# Varying an antibody Fv against a LysR family regulator

The target was a LysR family transcriptional regulator from Comamonas thiooxydans.

Target sequence: MSKIDRVLRSNLKLRHLQLLVALDQFRHLGRAAEFLAVTQPAVSKTLAEVERMLGMVLFERSTRGTEPTAAGVSMVRFARSVLAGFERTRDEMAAEASGARGRTTKKQVRMQKSP

Starting Fv, numbered sequentially along each chain: VH: QVQLQQSDAELVKPGASVKISCKASGYTFTDFYMHWVKQKPEQGLEWIGYIYPGNGETKYNEKFKGKATLTADKSSSTAYMQLNSLTSEDSAVYFCKMSQFMYWGQGTTLTVSS VL: DIVMTQSQKFMSTSLGNRVSVTCKASQNIGFAFAWFQQKPGQSPKTLIYSLLIYLSGVPDRFTGSGSGTDFTLTINNVQSEDLAEYFCQQANSEPTTFGGGTKLEIK

The two are predicted to dock like this:
């Protein structure tokens, strides 16, 4: 419990969340690597890093691919929620930079709030 | 700096074979998938398949099985696509690309003309 | 095979305008998509894919939105160098497939 709280509070990076969502989407290290624009060894290393930080196995590897554990399912759900929030904030900030503030707030909120 | 340098344009007769090369530099060739894509005017882009040079794994779009053969030479960091039994339908620009979403080669124009 | 449909083959706009290019997948592809730009006589260039993953050199005026089946590339403040063909691609299922393209022109 306290270890998980510490990891969620200070150690978990955006790139870790991106990796978890990509692994769930593709269920394959190589395809996830392509989407993440990194090497397959880099994906494996980052997954091992997240699992070490949590002290939990999140994905199990097999001859046919990669499957989430129960903990993996929970972490993927969390990661999707955080990334959706981040994307909404980025789009709102982009609208401010273009001078479209106020007129686009409804549209951006609608587009990014569908997790 | 990543660079994918493809071989020169080819003009060939129907029934022939051609081998298009893609020389990679600026990254670790064996760590990334190499994809091949066909582009025809008015028909858009079609994925042919990939090779993973690290272990030789290949995957083909069913549409191109028997038409295309993908190989890689780790020592020269060069990927190859051979196209067999050429017809006018094979006239297109062919691209190699590093990974599914990263860098593209400059393209190789293939013209099959009788 | 998953069909990617870009319903607009041609779009015309003026410099400085905002334009949106759309792409629809024949089934849910989640986040497994990207947008490409191809200028005349050049190879395609990746613009945007989801999950906040960026390649360097893509101007801030390009934004992507959508997931599942409906995807939009938005270009704010269109510049002359944005005159190109834009393609979507899904990578959820093999064979990976592309949209038919949308050519952006200036009136």
């Amino acid at each position: 419990m306290s270890k998980i709280d510490r990891v969620l509070r200070s150690n978990l990076k955006l790139r870790h969340l991106q990796l978890l969502v990509a692994l769930d989407q593709f269920r394959h290290l190589g395809r996830a690597a392509e989407f993440l624009a990194v090497t397959q060894p880099a994906v494996s290393k980052t997954l091992a890093e997240v699992e070490r930080m949590l002290g939990m196995v999140l994905f199990e590897r097999s001859t046919r691919g990669t499957e989430p554990t129960a903990a993996g399912v929970s972490m993927v759900r969390f990661a999707r929620s955080v990334l959706a929030g981040f994307e909404r904030t980025r789009d709102e900030m982009a609208a401010e930079a273009s001078g479209a503030r106020g007129r686009t707030t409804k549209k951006q909120v609608r587009m990014q709030k569908s997790p | 700096q990543v660079q994918l340098q493809q071989s020169d344009a080819e003009l060939v007769k129907p029934g022939a074979s051609v081998k298009i090369s893609c020389k990679a530099s600026g990254y670790t060739f064996t760590d990334f998938y190499m994809h091949w894509v066909k582009q025809k005017p008015e028909q858009g882009l079609e994925w042919i398949g990939y090779i993973y040079p690290g272990n030789g794994e290949t995957k083909y779009n069913e549409k191109f099985k028997g038409k295309a053969t993908l190989t890689a030479d780790k020592s020269s960091s060069t990927a190859y696509m051979q196209l067999n039994s050429l017809t006018s339908e094979d006239s297109a620009v062919y691209f190699c690309k590093m990974s599914q979403f990263m860098y593209w080669g400059q393209g190789t124009t293939l013209t099959v003309s009788s | 095979d998953i069909v990617m449909t870009q319903s607009q083959k041609f779009m015309s706009t003026s410099l400085g305008n905002r334009v949106s290019v759309t792409c629809k997948a024949s089934q849910n592809i989640g986040f497994a998509f990207a947008w490409f730009q191809q200028k005349p006589g050049q190879s395609p260039k990746t613009l945007i894919y989801s999950l906040l993953i960026y390649l360097s050199g893509v101007p801030d005026r390009f934004t992507g939105s959508g997931s599942g089946t409906d995807f939009t590339l938005t270009i704010n403040n269109v510049q002359s160098e944005d005159l190109a063909e834009y393609f979507c691609q899904q990578a959820n299922s093999e064979p990976t497939t592309f949209g038919g393209g949308t050519k952006l022109e200036i009136k």

All structures and binding outcomes here were computed, and none was measured.

## 1. Light-chain Y49→I + N92→L

These changes left predicted affinity about level. Light-chain I49 rested against target F35 as the tyrosine had, suggesting that this contact did not require a ring. Light-chain L92 could not keep the asparagine's hydrogen bond to target Q25, and light-chain I29 lost its backbone bond there too. The starting Fv remained the working design.

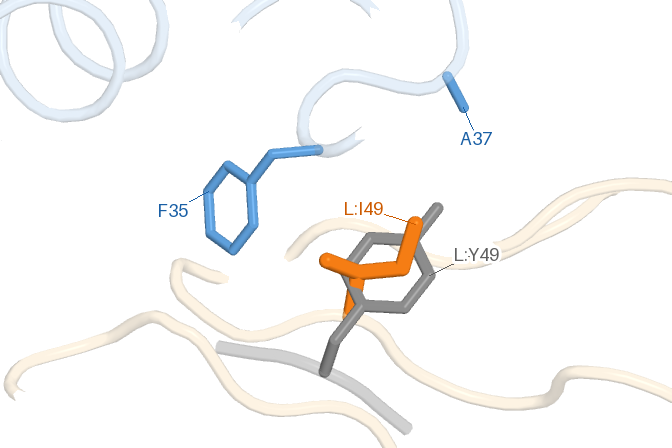
Light-chain Y49→I near target F35 and A37, with the old side chain gray, the new one orange and target residues blue. The close-ups each come from a single predicted structure, whose polar contacts are dashed; the description keeps to bonds found in a majority of the models.

## 2. Heavy-chain H35→D + S99→W + light-chain I29→H

Computed binding went down sharply, and the variant was dropped. Heavy-chain H35 had hydrogen-bonded to target E34, which heavy-chain S99 grazed, while light-chain I29 had made a backbone bond to target Q25. The variant could not be placed reliably, so repulsion between aspartate and E34, or crowding by tryptophan, remained only possibilities.

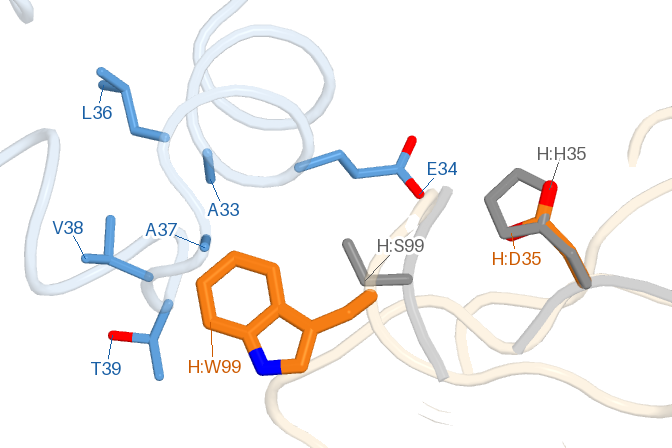
Heavy-chain S99→W + H35→D, laid onto the earlier pose near target A33, E34 and A37.

## 3. Heavy-chain D31→I + light-chain Y49→K + L52→E

This combination was expected to hurt and was not kept. Previously, heavy-chain D31 had touched target T39, light-chain Y49 target F35, and light-chain L52 target F86 and E87. No dependable pose emerged afterward. A glutamate may have been ill suited to those last two neighbors, one aromatic and one acidic, but its effect was not isolated.

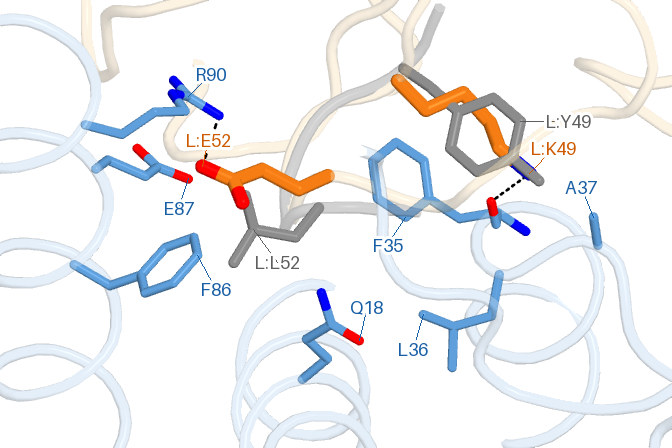
Light-chain L52→E + Y49→K with target F35, F86 and E87.

## 4. Heavy-chain D31→E + light-chain G30→I + E94→G

Predicted affinity fell steeply, so the working design stood. Glycine removed the charge behind light-chain E94's salt bridge to target R31. The other changes enlarged residues beside target T39 and Q25. Losing the salt bridge was a plausible cost, although the new pose was too uncertain to apportion blame.

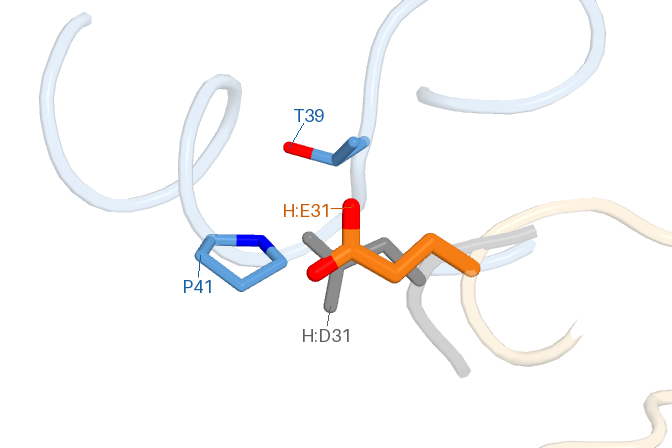
Heavy-chain D31→E near target T39 and P41.

## 5. Heavy-chain F32→N + light-chain E94→D

Computed binding hardly moved, and neither change was adopted. In a shifted pose, light-chain D94 preserved the salt bridge to target R31 despite its shorter reach. Heavy-chain N32 only brushed target T39, whereas phenylalanine had lain against both V38 and T39, hinting that the ring contributed little.

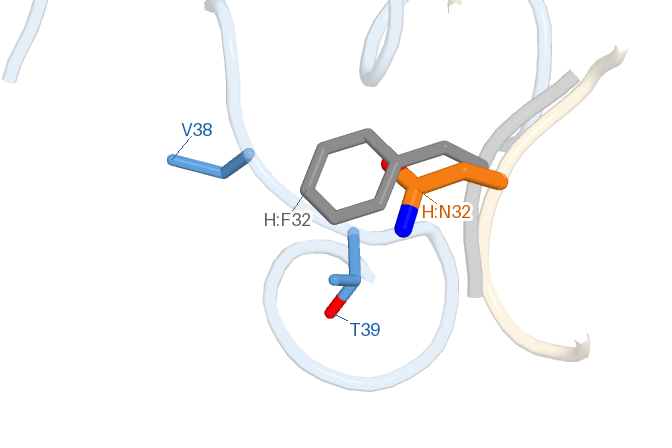
Heavy-chain F32→N beside target V38 and T39.

## 6. Heavy-chain S99→N + light-chain Y49→K

Predicted affinity rose, and this variant became the working design. Heavy-chain N99 settled against target E34, which serine had scarcely reached. Light-chain K49 gave up the tyrosine's contact with target F35 and found no consistent partner. The longer polar side chain at 99 may have fitted the glutamate better, though neither change was tried alone.

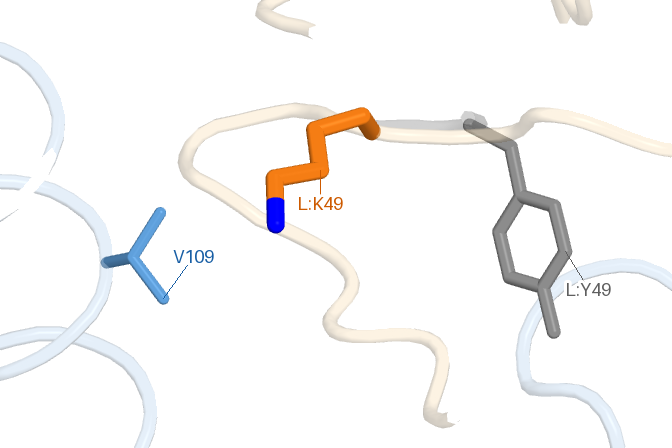
Light-chain Y49→K with target V109, the old binder laid onto the new pose.

## 7. Heavy-chain F32→M + light-chain S50→D + Y54→R

Computed binding went down, and the changes were discarded. Heavy-chain F32 had contacted target V38 and T39, while light-chain S50 and Y54 had no persistent target contacts in the working design. With no trustworthy pose for the variant, the contacts did not explain the decline.

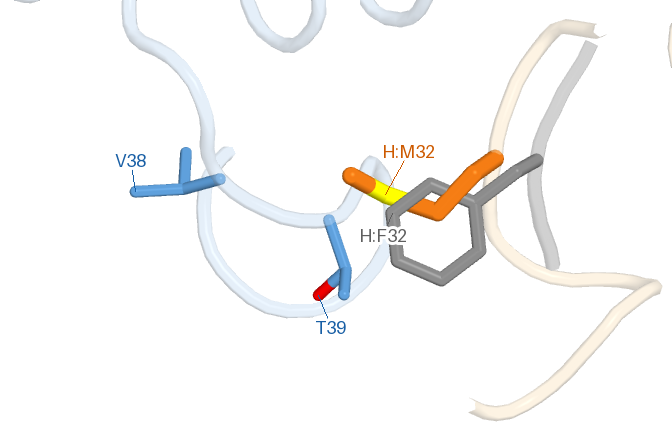
Heavy-chain F32→M beside target V38 and T39.

## 8. Heavy-chain D31→E + F32→S + light-chain L51→I

Predicted affinity held roughly steady, leaving the working design in place. Heavy-chain E31 still touched target T39, but S32 lost the ring's contacts, again suggesting they were dispensable. Light-chain position 51 traded a backbone hydrogen bond to target Q18 for contact with E87, and light-chain F31 gained contact with target Q25 and F35. Gains and losses may have balanced.

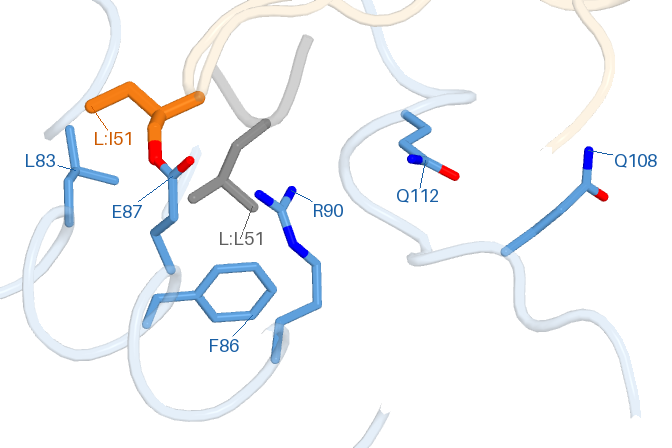
Light-chain L51→I among target L83, F86, E87 and R90.

## 9. Light-chain A32→V + L52→S

The pair was expected to hurt and was set aside. Light-chain V32 reached target F35 as well as Q25 and F26. Light-chain S52 hydrogen-bonded to target E87, replacing leucine's contact with L83 and backbone bond to Q18. The pose moved, and light-chain I29 and F31 lost their backbone bonds to target Q25, perhaps outweighing the new contacts.

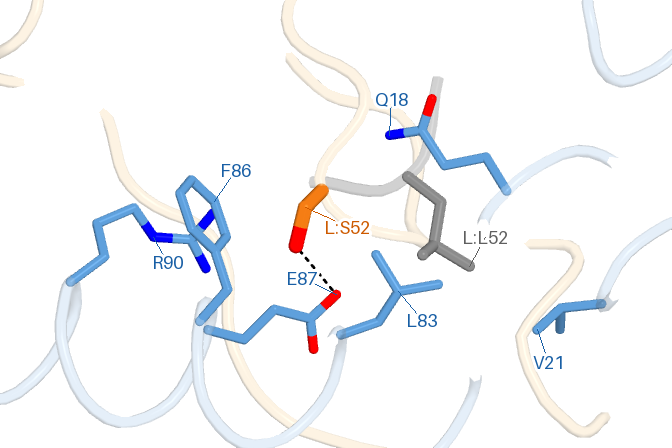
Light-chain L52→S with target Q18, L83, F86 and E87.

## 10. Light-chain L55→A

With this single change, computed binding went up, and A55 was carried forward. Neither leucine nor alanine contacted the target consistently, and light-chain L52 lost its contact with target L83. The interface contacts therefore left the gain unexplained. A smaller side chain might have let the CDR-L2 loop settle more comfortably.

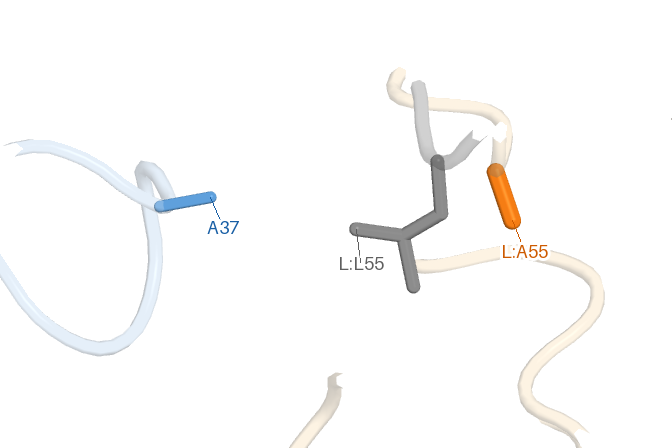
Light-chain L55→A with target A37.

## 11. Light-chain F31→I + A91→L + N92→S

Together these changes were expected to help, and all entered the working design. Light-chain I31 kept contact with target V21 and the backbone bond to Q25, left R80, and nestled against Q25 and F35. Light-chain L91 also reached target F35, whereas alanine had only grazed F26. Light-chain S92 lost the asparagine's hydrogen bond to target Q25.

Around target E34, heavy-chain N99 gained a hydrogen bond and light-chain K49 bonded to the target backbone, while heavy-chain Q100 lost its backbone bond. Surrounding the target F35 ring with aliphatic side chains plausibly contributed, but no single change could be credited.

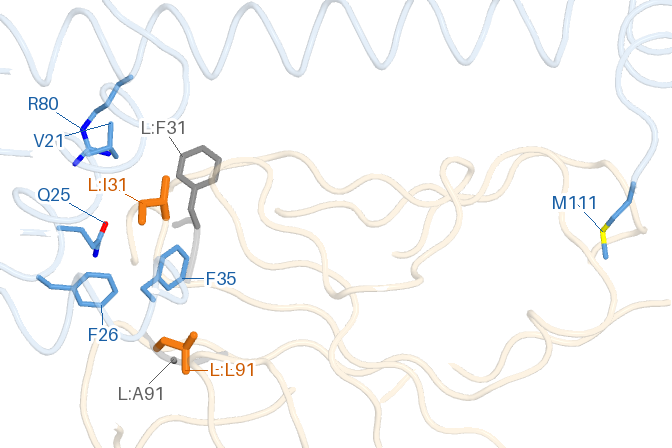
Light-chain F31→I + A91→L with target V21, Q25, F26 and F35.

## 12. Light-chain I29→L + I53→L + Y54→F

Predicted affinity fell, and the variant was rejected. Light-chain L29 retained the backbone bond to target Q25, but light-chain L53 lost target L36 while keeping F35. Lacking a hydroxyl, light-chain F54 could not make the tyrosine's hydrogen bond to target R90. The pose shifted, and heavy-chain N99 and light-chain K49 lost their bonds to target E34. Even conservative changes apparently disturbed the wider fit.

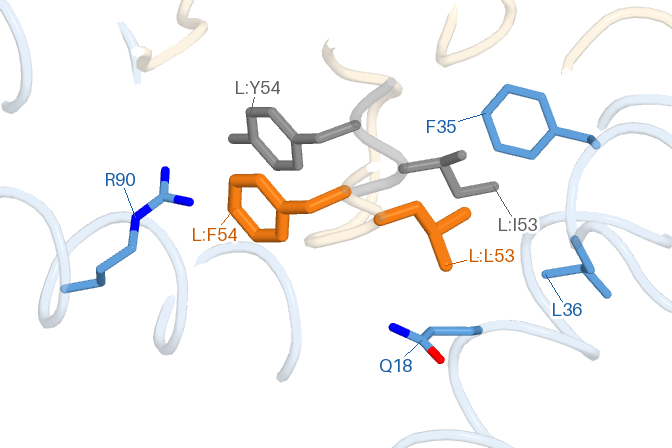
Light-chain I53→L + Y54→F near target F35, L36 and R90.

## 13. Light-chain L52→S

On its own, this change sent computed binding down, so leucine stayed. Light-chain L52 had lain against target L14, F86 and E87, whereas serine hydrogen-bonded to E87 and R90. Those polar bonds, which must compete with water, probably did not repay the lost hydrophobic packing. That reading also fitted variants 3 and 9.

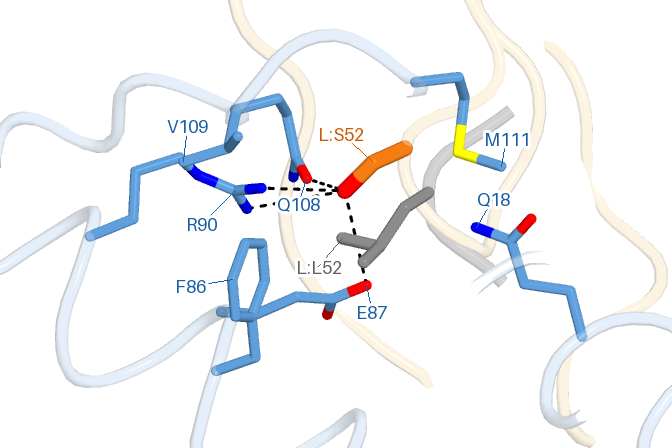
Light-chain L52→S with target Q18, F86, E87 and R90.

## 14. Heavy-chain Y50→A + light-chain I31→L + L91→R

Predicted affinity fell far below that of the working design, which was retained. Heavy-chain A50 lost the tyrosine's contact with target R31. Light-chain L31 kept its backbone bond to target Q25 but lost the packing against V21, Q25 and F35. Light-chain R91 left target F35 for a backbone bond to R31.

The pose shifted, and light-chain E94 lost its salt bridge to target R31. Uncovering F35 and bringing a positive charge near that arginine could both have been costly.

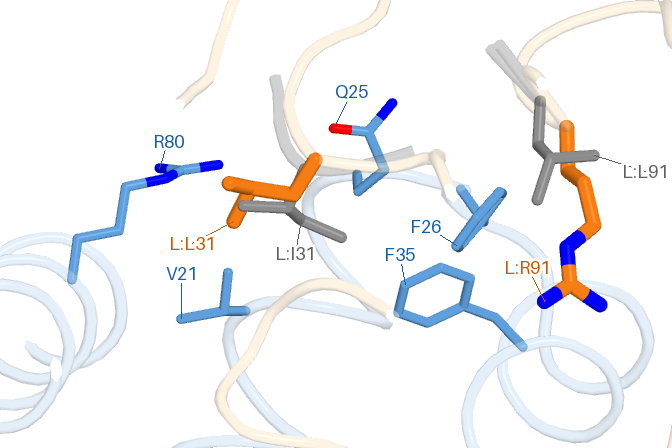
Light-chain I31→L + L91→R with target V21, Q25, F26 and F35.

## 15. Heavy-chain Y33→H + Q100→Y + light-chain K49→F

Computed binding went down, and none of these changes was kept. Both heavy-chain positions still touched target E34, but H33 lost target R31, and Y100 lost target A33 and A37. Light-chain F49 merely skimmed target F35 and lacked the amino group with which lysine could bond to the backbone of E34 and F35. The pose also moved, suggesting a looser fit along this stretch.

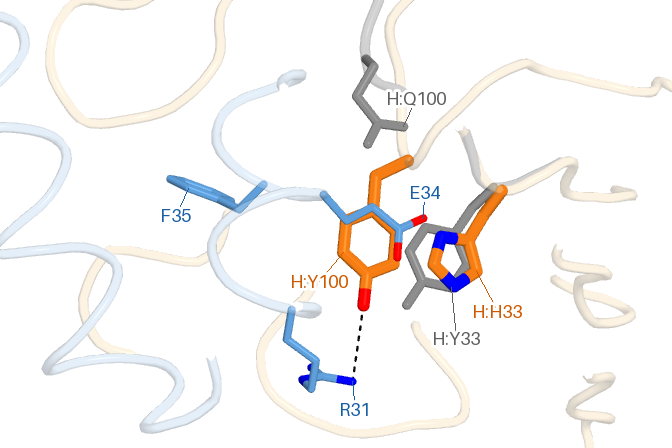
Heavy-chain Q100→Y + Y33→H near target R31, E34 and F35, the old binder laid onto the new pose.

## The resulting design and what the target favored

Variant 11 was the best overall, combining heavy-chain S99→N with light-chain F31→I + Y49→K + L55→A + A91→L + N92→S. Its predicted affinity was far above that of the starting Fv, although its interface was modelled with only moderate confidence.

Final sequence: VH: QVQLQQSDAELVKPGASVKISCKASGYTFTDFYMHWVKQKPEQGLEWIGYIYPGNGETKYNEKFKGKATLTADKSSSTAYMQLNSLTSEDSAVYFCKMNQFMYWGQGTTLTVSS VL: DIVMTQSQKFMSTSLGNRVSVTCKASQNIGIAFAWFQQKPGQSPKTLIKSLLIYASGVPDRFTGSGSGTDFTLTINNVQSEDLAEYFCQQLSSEPTTFGGGTKLEIK

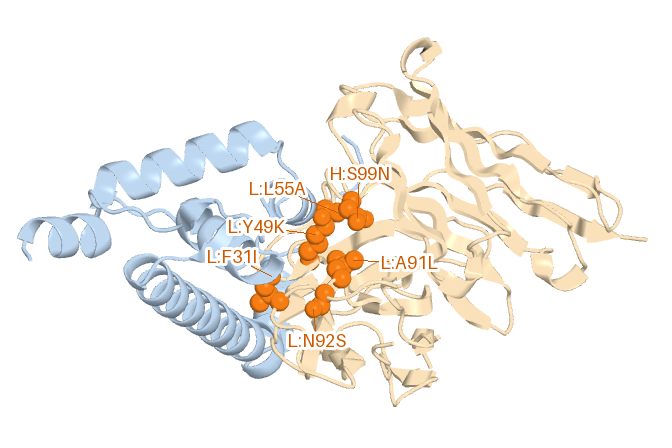
The final complex, with the target pale blue, the binder pale orange and side chains that differ from the start as orange spheres.

The predictions favored aliphatic side chains around target F35, supplied by light-chain I31, L51, I53 and L91, alongside backbone hydrogen bonds to target Q18 and Q25. The clearest preferences came from single light-chain changes: leucine over serine at 52, facing target L14 and F86, and alanine over leucine at 55, which had no steady target partner.

Polar preferences were less certain, since they came from combined changes. The favored model met target E34 with hydrogen-bond donors at heavy-chain H35 and N99, while light-chain K49 bonded to the neighboring target backbone. It paired target R31 with an acid at light-chain 94, and target R90 with the tyrosine at light-chain 54.

Heavy-chain position 32 appeared able to do without its ring. The predictions argued against serine at light-chain 52, and against combinations that put an acid beside target E34 or E87, broke the salt bridge to target R31, or stripped the hydrophobic cover from target F35.